The target is a bacterial maleylacetate reductase: MSATSFTYVQRNRKMVFGPGVRNTLGAEVSELNAQKVFLIIDGGAIALRKSIEDLVGNKLVSTWTDVKQHVPVELAESARNAVTDSNADLVVCVGGGSSTGLAKAIALSHRIPIIAIPTTYAGSEQTTIYGLTGDRHKQTGSDAIVLPRVSLYDAELTVDLPISVTGASAFNALAHSVESLYATGCNPITTAIALEGIRAINLSLPVVMSSPKNIEARAQLLYGAAMSGISLGDTSAGFHHKICHVLGGAFGLVHADAHSVVLPHAIAFNAPVLPFEMAQLAHALDCRQDDVAGSLWDLAKRSGVPSSLAQLGLHRENLAEVATRAAAEIRTNPRNFDAASIELLLKGAFDGVRPLATN

The starting design is a 77-residue minibinder: GEREREARRERLIREKRAAAYELFPEVLLIFADARQNGASPEQYEAMHEEGQRLFREFLKENYPKLYRELREEGLLP

Co-folded model of the target and the binder:
């Protein structure tokens, strides 16, 4: 057995961080040799429309503001037609996951590059993963063209993000980084990125929740979320994500809320067989190795995100069905599981109980 | 007293964590391929048993006082 062996795929991406870096947009457009910019701005970022249009200047050919979560196929087709009609050779998206998702749908069909200006902590601008939602089925996949060539991370654009969205999106980013440490596709380079993302989010999120206009904390949080986006893009969805997929798909729970409630309990379940990963997490979270799950629960609570499945409207009698469906969906995990073991962790998540230090 | 015992235990946990952090990048590199390809629970158990053996040897060689104290407190498997 080889001592050291893994694969890491370097992606063609440029990441620019700093207050005011949105002002480099014109230069980035020129550096990609683009002449006709299709601009997407979601509703949460609509106040930025005039200023971003001015930064694009005479290369602006269209501005699109009809943006919806989960990228409805009909909406994507309408936007694609507008891109065709304008002969755009570049998409600029300003906003969160919904605007990025629409930009990806366009890049998928038209094979043109994306510049992203994220205004939330979603992290999807750092993945090759795309998805479109239709009535009869969901189209998902991975394609290098949908990864933004440039992402401009300007914390000034995040200060007005509602505190509830801040907490939920940032903790969701944290959850992606944490699970990536043991998810299929993990490797030492992605792990280093994930651990740095975890450290940055842990330090900055409580500060942002108490002082939402603090630019330095917002910048650190945005940096951590970007690292989480990279780690999400490099690894497969695992145990925790599959449980949350069932909760969202079959029971209607909001994606980010389900993740924030379930993550500490999923970590508590896997921790006994992941001592080295728990040591790395404990270092990044500045906590005891035997209390990583509890420390994540404490951070979720301090971040104002939901702490129980009951709070999210799940009924106790649903837990057995969630567990059965999740057990059928999960393909790999470091620890053996079955429906009974998943149901047990879901009871803790349902009651909002702080996970105990490892026995 | 009781506060002194708790403080000692907390110190030992911090020192164990620091020592683990020093060694674990090498341990995780040895197993990187298996982890990347979705190692089975049995493979994870074997990897972590070997990793724990390596960690105990690392402590004995480099931090013998910490090794003895951790054993006294039941903080080593």
């Amino acid at each position: 057995m080889s001592a050291t062996s893994f694969t890491y795929v370097q992606r063609n991406r440029k990441m620019v961080f700093g207050p005011g870096v949105r002002n480099t947009l014109g230069a980035e457009v020129s550096e990609l040799n683009a002449q006709k910019v299709f601009l997407i701005i979601d509703g949460g970022a609509i106040a930025l429309r005039k200023s971003i249009e001015d930064l694009v200047g005479n290369k602006l050919v269209s501005t699109w503001t009809d943006v919806k979560q989960h990228v409805p196929v009909e909406l994507a087709e309408s936007a694609r037609n507008a891109v065709t009609d304008s002969n755009a050779d570049l998409v600029v998206c300003v906003g969160g996951g919904s605007s990025t998702g629409l930009a990806k749908a366009i890049a998928l069909s038209h094979r043109i590059p994306i510049i992203a200006i994220p205004t939330t902590y979603a992290g999807s601008e750092q993945t090759t993963i795309y998805g479109l939602t239709g009535d009869r089925h969901k189209q998902t996949g991975s394609d290098a063209i949908v990864l933004p060539r440039v992402s401009l991370y300007d914390a000034e654009l995040t200060v007005d993000l509602p505190i509830s969205v801040t907490g939920a999106s940032a903790f969701n980013a944290l959850a992606h980084s944490v699970e990536s440490l043991y998810a299929t596709g993990c490797n030492p380079i992605t792990t280093a990125i994930a651990l740095e993302g975890i450290r940055a989010i842990n330090l900055s999120l409580p500060v942002v929740m108490s002082s939402p206009k603090n630019i330095e904390a917002r910048a650190q949080l945005l940096y951590g979320a970007a690292m989480s986006g990279i780690s999400l893009g490099d690894t497969s969805a695992g145990f925790h994500h599959k449980i949350c997929h069932v909760l969202g798909g079959a029971f209607g729970l909001v994606h980010a809320d389900a993740h924030s409630v379930v993550l500490p309990h999923a970590i508590a379940f896997n921790a006994p067989v992941l001592p080295f990963e728990m040591a790395q997490l404990a270092h990044a979270l500045d906590c005891r190795q035997d209390d990583v799950a509890g420390s994540l629960w404490d951070l979720a609570k301090r971040s104002g995100v939901p702490s129980s499945l009951a709070q999210l409207g799940l009924h106790r009698e649903n837990l057995a069905e969630v567990a059965t469906r999740a057990a059928a969906e999960i393909r790999t995990n470091p620890r053996n599981f079955d429906a009974a073991s998943i149901e047990l962790l879901l009871k803790g998540a349902f009651d909002g109980v702080r996970p105990l230090a490892t026995n | 007293g009781e506060r002194e015992r708790e403080a000692r235990r907390e110190r030992l946990i911090r020192e164990k964590r620091a020592a683990a952090y020093e060694l674990f990048p090498e341990v995780l590199l040895i197993f990187a391929d298996a982890r990347q390809n979705g190692a089975s629970p049995e493979q994870y158990e074997a990897m972590h048993e070997e990793g724990q053996r390596l960690f105990r040897e690392f402590l004995k060689e480099n931090y013998p006082k910490l090794y003895r104290e951790l054993r006294e407190e039941g903080l080593l498997p």

Two binder helices cover the site. Helix 1 meets the target's N-terminal loop, the stretch from L181 to P188, and the region from F276 to R288. Helix 2 lies against target L274 and P275 and the loop from P334 to N336. Nothing here is measured: both the structures and the outcomes are computed predictions.

## Round 1: L29E

What does glutamate do in place of leucine at position 29 of helix 1? Predicted affinity decreases sharply, so leucine stays. L29 rests against target T4 and P188, whereas the variant cannot be placed reliably. The likely cost is burying a charge against a largely nonpolar patch.

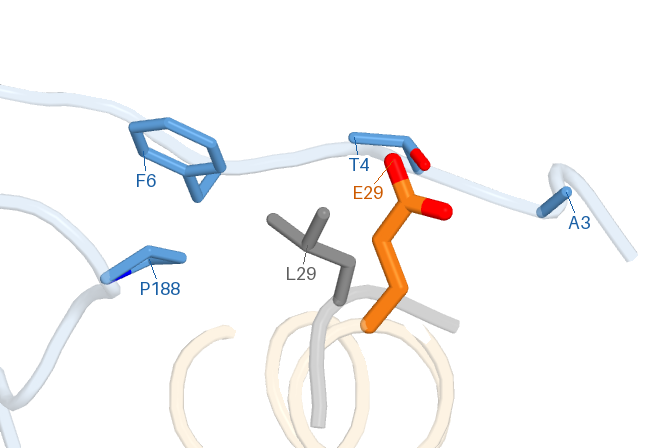
L29E overlaid on the earlier pose near target T4, F6 and P188, with the old side chain gray, the new one orange and target residues blue. Dashes in these pictures mark polar contacts in a single prediction; the text follows the consensus of the predictions, so the two can differ.

## Round 2: H48A

What if H48 in helix 2 shrinks to alanine? Predicted affinity is higher, and the swap is carried forward. Both side chains touch target P275, which suggests that a methyl group is enough here and fits more easily than a polar ring.

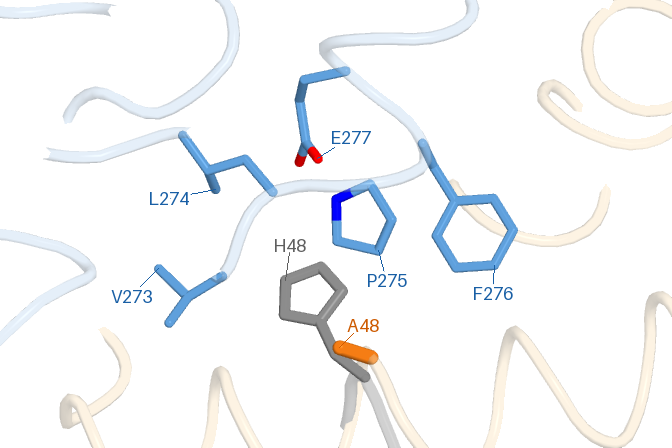
H48A beside target V273, L274 and P275.

## Round 3: Y44M

How does methionine compare with tyrosine at position 44 of helix 2? The calculation strongly disfavors it. Y44 sits against target L274 and P334, and with methionine no dependable binding mode emerges. A flexible chain probably cannot replace the ring's broad, rigid surface.

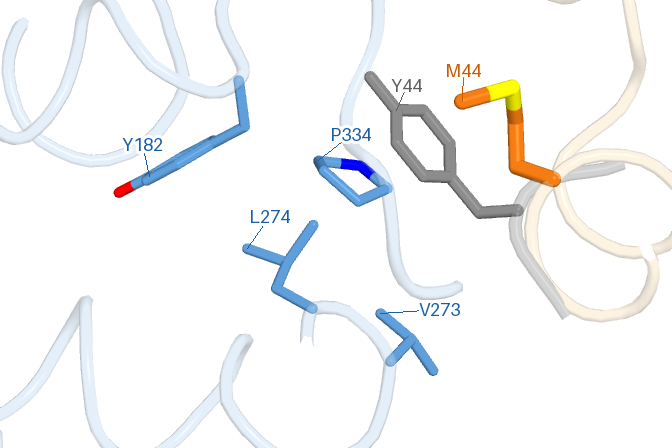
Y44M on the earlier pose, with target L274 and P334.

## Round 4: L28N

What happens when L28 in helix 1 becomes asparagine? Predicted binding is much weaker. In the best design so far, this leucine touches target T191; the variant's placement is uncertain. Asparagine is similar in size, so its polarity is the likelier problem.

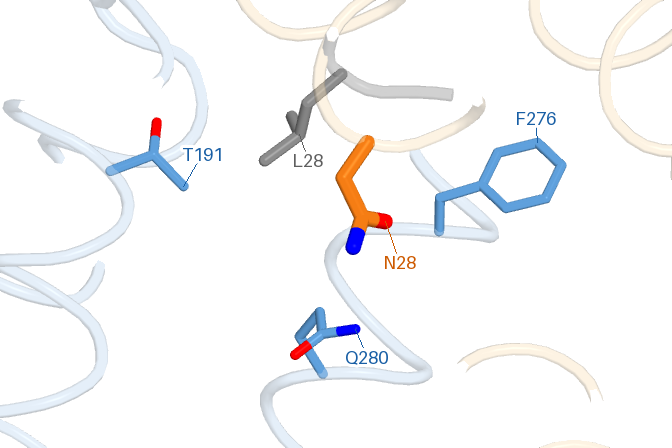
L28N on the earlier pose, with target T191, F276 and Q280.

## Round 5: E42L

How does the binder respond to leucine for glutamate at position 42 of helix 2? Predicted affinity is far lower. E42 only grazes target N336 at this stage, yet the variant has no convincing fit. So slight a contact does not explain the loss.

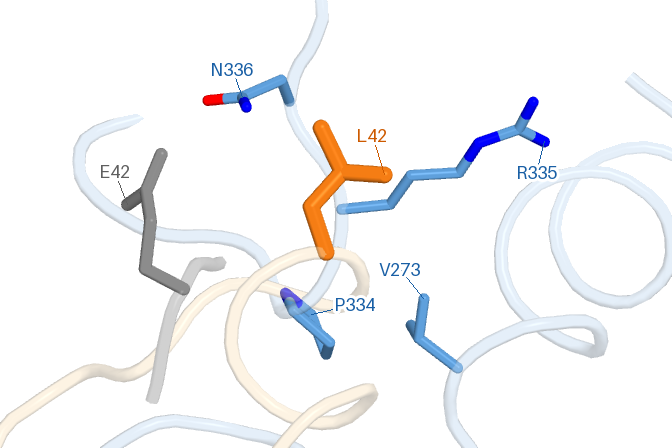
E42L on the earlier pose, with target R335 and N336.

## Round 6: E45D

What about shortening E45 in helix 2 to aspartate? The swap is predicted to be highly deleterious. The charge is unchanged and E45 has no consistent partner on the target, but the modelled complex becomes unreliable. The contacts offer no explanation.

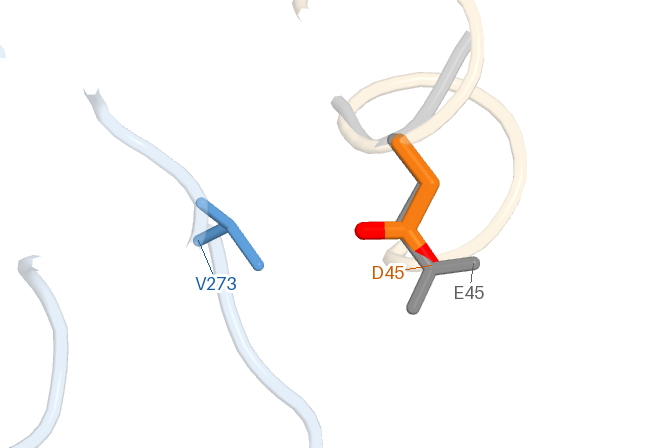
E45D on the earlier pose, with target V273.

## Round 7: F24S

What comes of trading phenylalanine for serine at position 24 of helix 1? Predicted affinity increases greatly, and S24 joins A48 in the best design so far. Serine keeps the ring's contacts with target F276 and Q280 and adds a hydrogen bond to Q280. Elsewhere, binder L28 gains contact with target E277, while binder R17 loses contact with target A282. The new bond, perhaps with a slight resettling of the helix, may account for the gain.

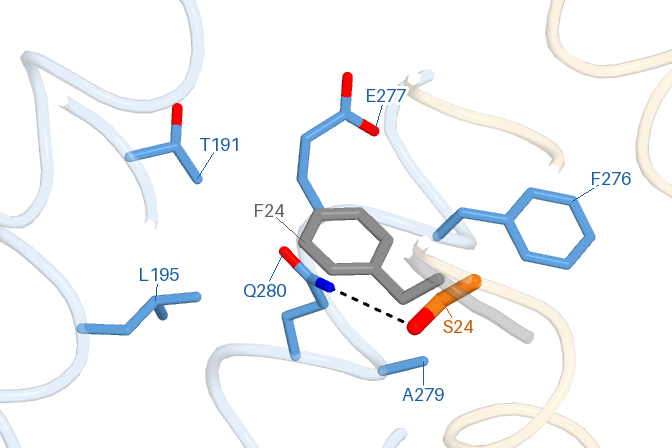
F24S beside target F276, E277 and Q280.

## Round 8: R17L

How does leucine fare in place of R17 in helix 1? Predicted binding is far weaker, so arginine remains. R17 forms a salt bridge with target D286 and a hydrogen bond to the backbone of target C287. Leucine's side chain can make neither, which may be why the variant finds no clear position.

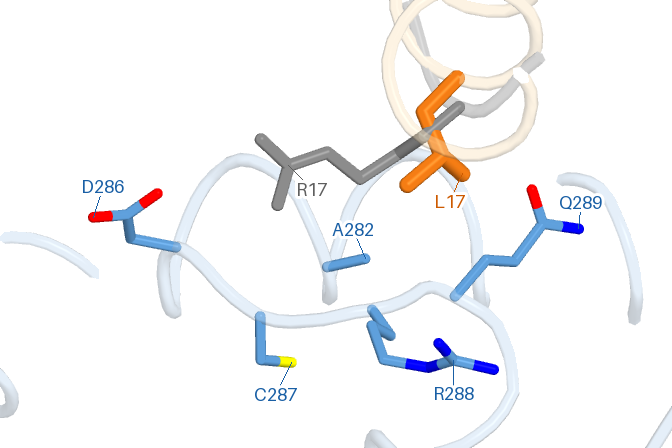
R17L on the earlier pose, with target D286 and C287.

## Round 9: Y21H

What if histidine replaces Y21 in helix 1? Predicted affinity decreases steeply. Tyrosine lies against target Q280 and H283, while the variant's arrangement is unresolved. The smaller ring may cover too little of that surface.

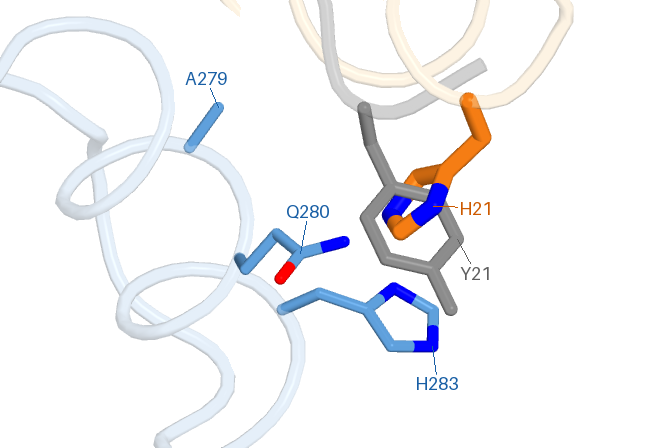
Y21H on the earlier pose, with target Q280 and H283.

## Round 10: L28P

What does proline do at binder position 28? It is heavily disfavored by the calculation. L28 now nestles against target F276 and E277, and the variant yields no trustworthy complex. Proline offers less nonpolar reach and, lacking a backbone NH, probably distorts helix 1.

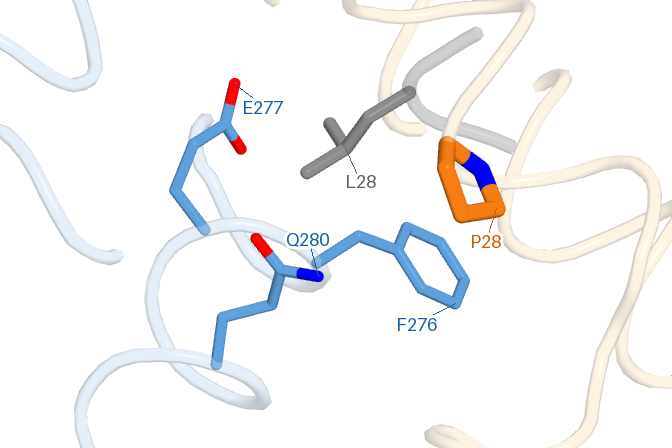
L28P on the earlier pose, with target F276 and E277.

## Round 11: Y21N

How does asparagine compare with the binder's Y21? Predicted affinity is much lower. The ring that meets target Q280 and H283 is gone, and the binder's placement becomes doubtful. Together with histidine, this suggests the position needs a large aromatic surface.

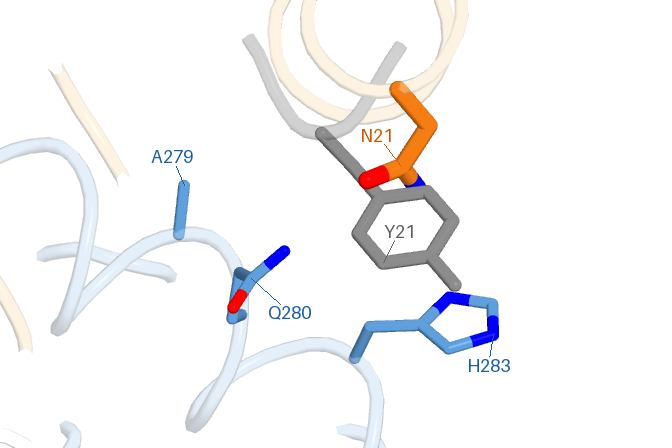
Y21N on the earlier pose, with target A279, Q280 and H283.

## Round 12: R35T

What happens when R35 in helix 1 becomes threonine? The change is predicted to be strongly deleterious. Arginine hydrogen-bonds to the backbone of target L181, touches target C186 and pairs with target E277. Threonine is presumably too short for these partners, lacks the charge, and gives no reliable fit.

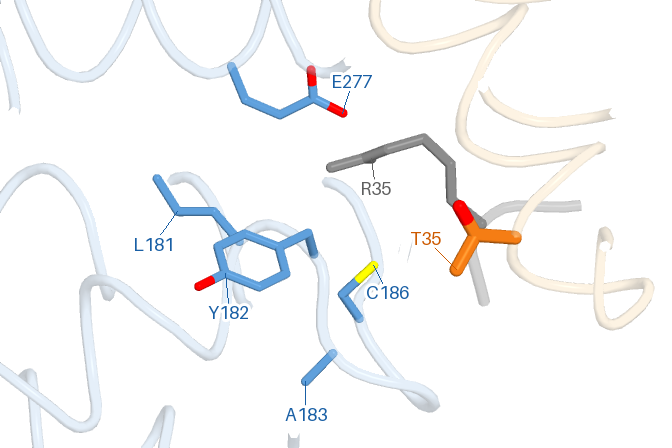
R35T on the earlier pose, with target L181, C186 and E277.

## Round 13: R17D

What does reversing the charge at binder position 17 do? With aspartate, predicted binding is much stronger, and the swap is kept. Arginine's links to target D286 and C287 give way to contact with target Q289 and a hydrogen bond to its backbone. The salt bridge is therefore dispensable. Given leucine's result, what seems to matter is a polar group that can bond to this loop.

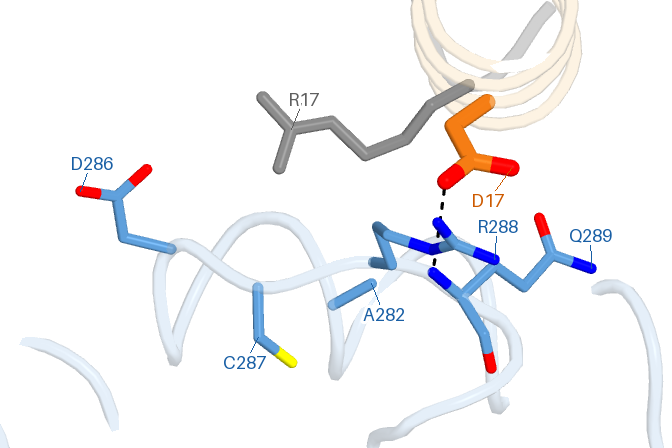
R17D beside target D286, C287 and Q289.

## Round 14: Q52H

What if Q52 in helix 2 becomes histidine? The swap is predicted to be neutral, and glutamine stays. Histidine keeps the contact with target P275 and also reaches F276, but the extra touch brings no evident advantage.

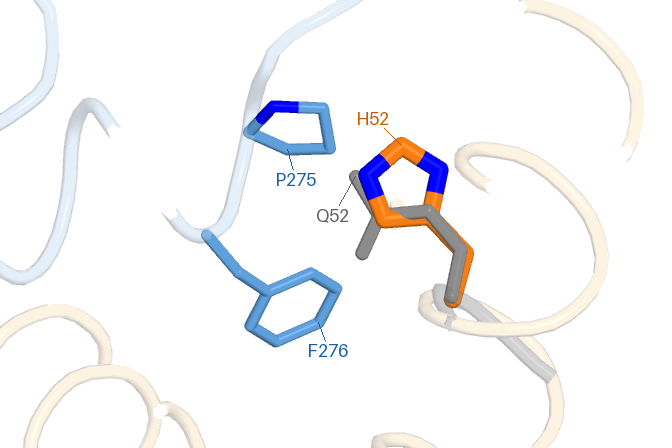
Q52H beside target P275 and F276.

## Round 15: R35K

How does lysine compare with the binder's R35? Predicted affinity is about the same, so arginine is retained. Lysine reproduces the interactions with target L181, C186 and E277, and binder Y44 gains a hydrogen bond to the backbone of target Y182. Set beside threonine, this points to a need for length and positive charge.

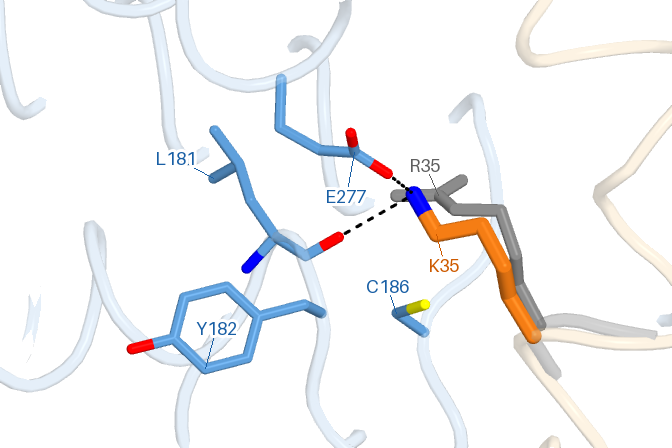
R35K beside target L181, Y182, C186 and E277.

## Round 16: A32L

What comes of enlarging A32 in helix 1 to leucine? Predicted binding is essentially unchanged, and alanine stays. Leucine keeps the contacts with target F6 and P188 and adds C186. Binder Q36 gains a hydrogen bond to the backbone of target C186, and binder Y44 reaches target V273. However, binder D33 loses its backbone pairing with target S5, and Q36 lets go of target T7. The gains and losses plausibly cancel.

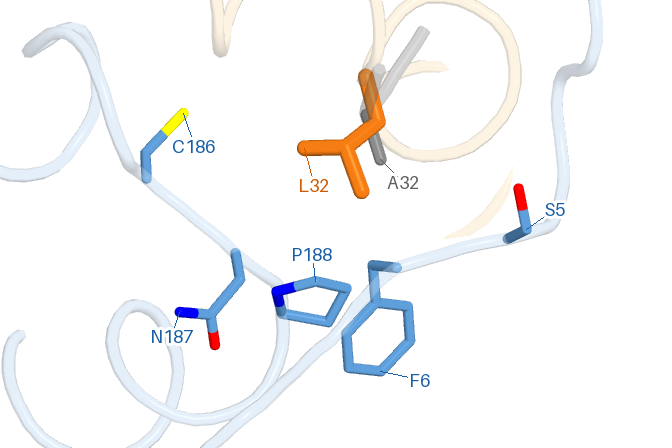
A32L beside target S5, F6, C186 and P188.

## What the target wants

The best design overall combines R17D, F24S and H48A, with a confidently modelled interface and far higher predicted affinity than the start: GEREREARRERLIREKDAAAYELSPEVLLIFADARQNGASPEQYEAMAEEGQRLFREFLKENYPKLYRELREEGLLP

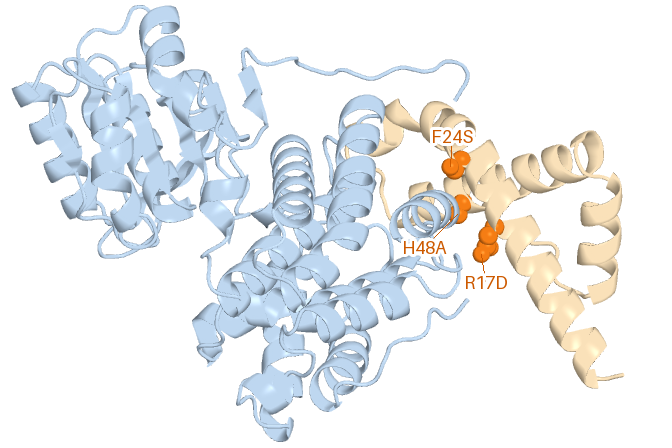
The final complex, with the target pale blue, the binder pale orange and the side chains that differ from the start as orange spheres.

The predictions favor nonpolar or aromatic side chains at the binder's main packing positions: Y21 against target Q280 and H283, L28 against target F276, E277 and Q280, L29 against target T4, F6 and P188, and Y44 against target L274 and P334. Small residues are preferred nearby, with serine at binder position 24 bonding to target Q280 and alanine at 48 resting on target V273 and P275.

Polar contacts complete the modelled interface. Binder position 17 does best with aspartate reaching the backbone of target Q289, and position 35 with arginine or lysine paired to target E277. Binder D33 and Q36 also bond to the target's backbone, though no swap tests them.

The calculation disfavors smaller or nonaromatic replacements for the two interface tyrosines, asparagine or proline at binder position 28, glutamate at 29, leucine at 17 and a short, uncharged residue at 35. It also favors keeping binder E42 and E45, for reasons the contacts leave unclear, and gives no reward for extra bulk at 32 or a ring at 52.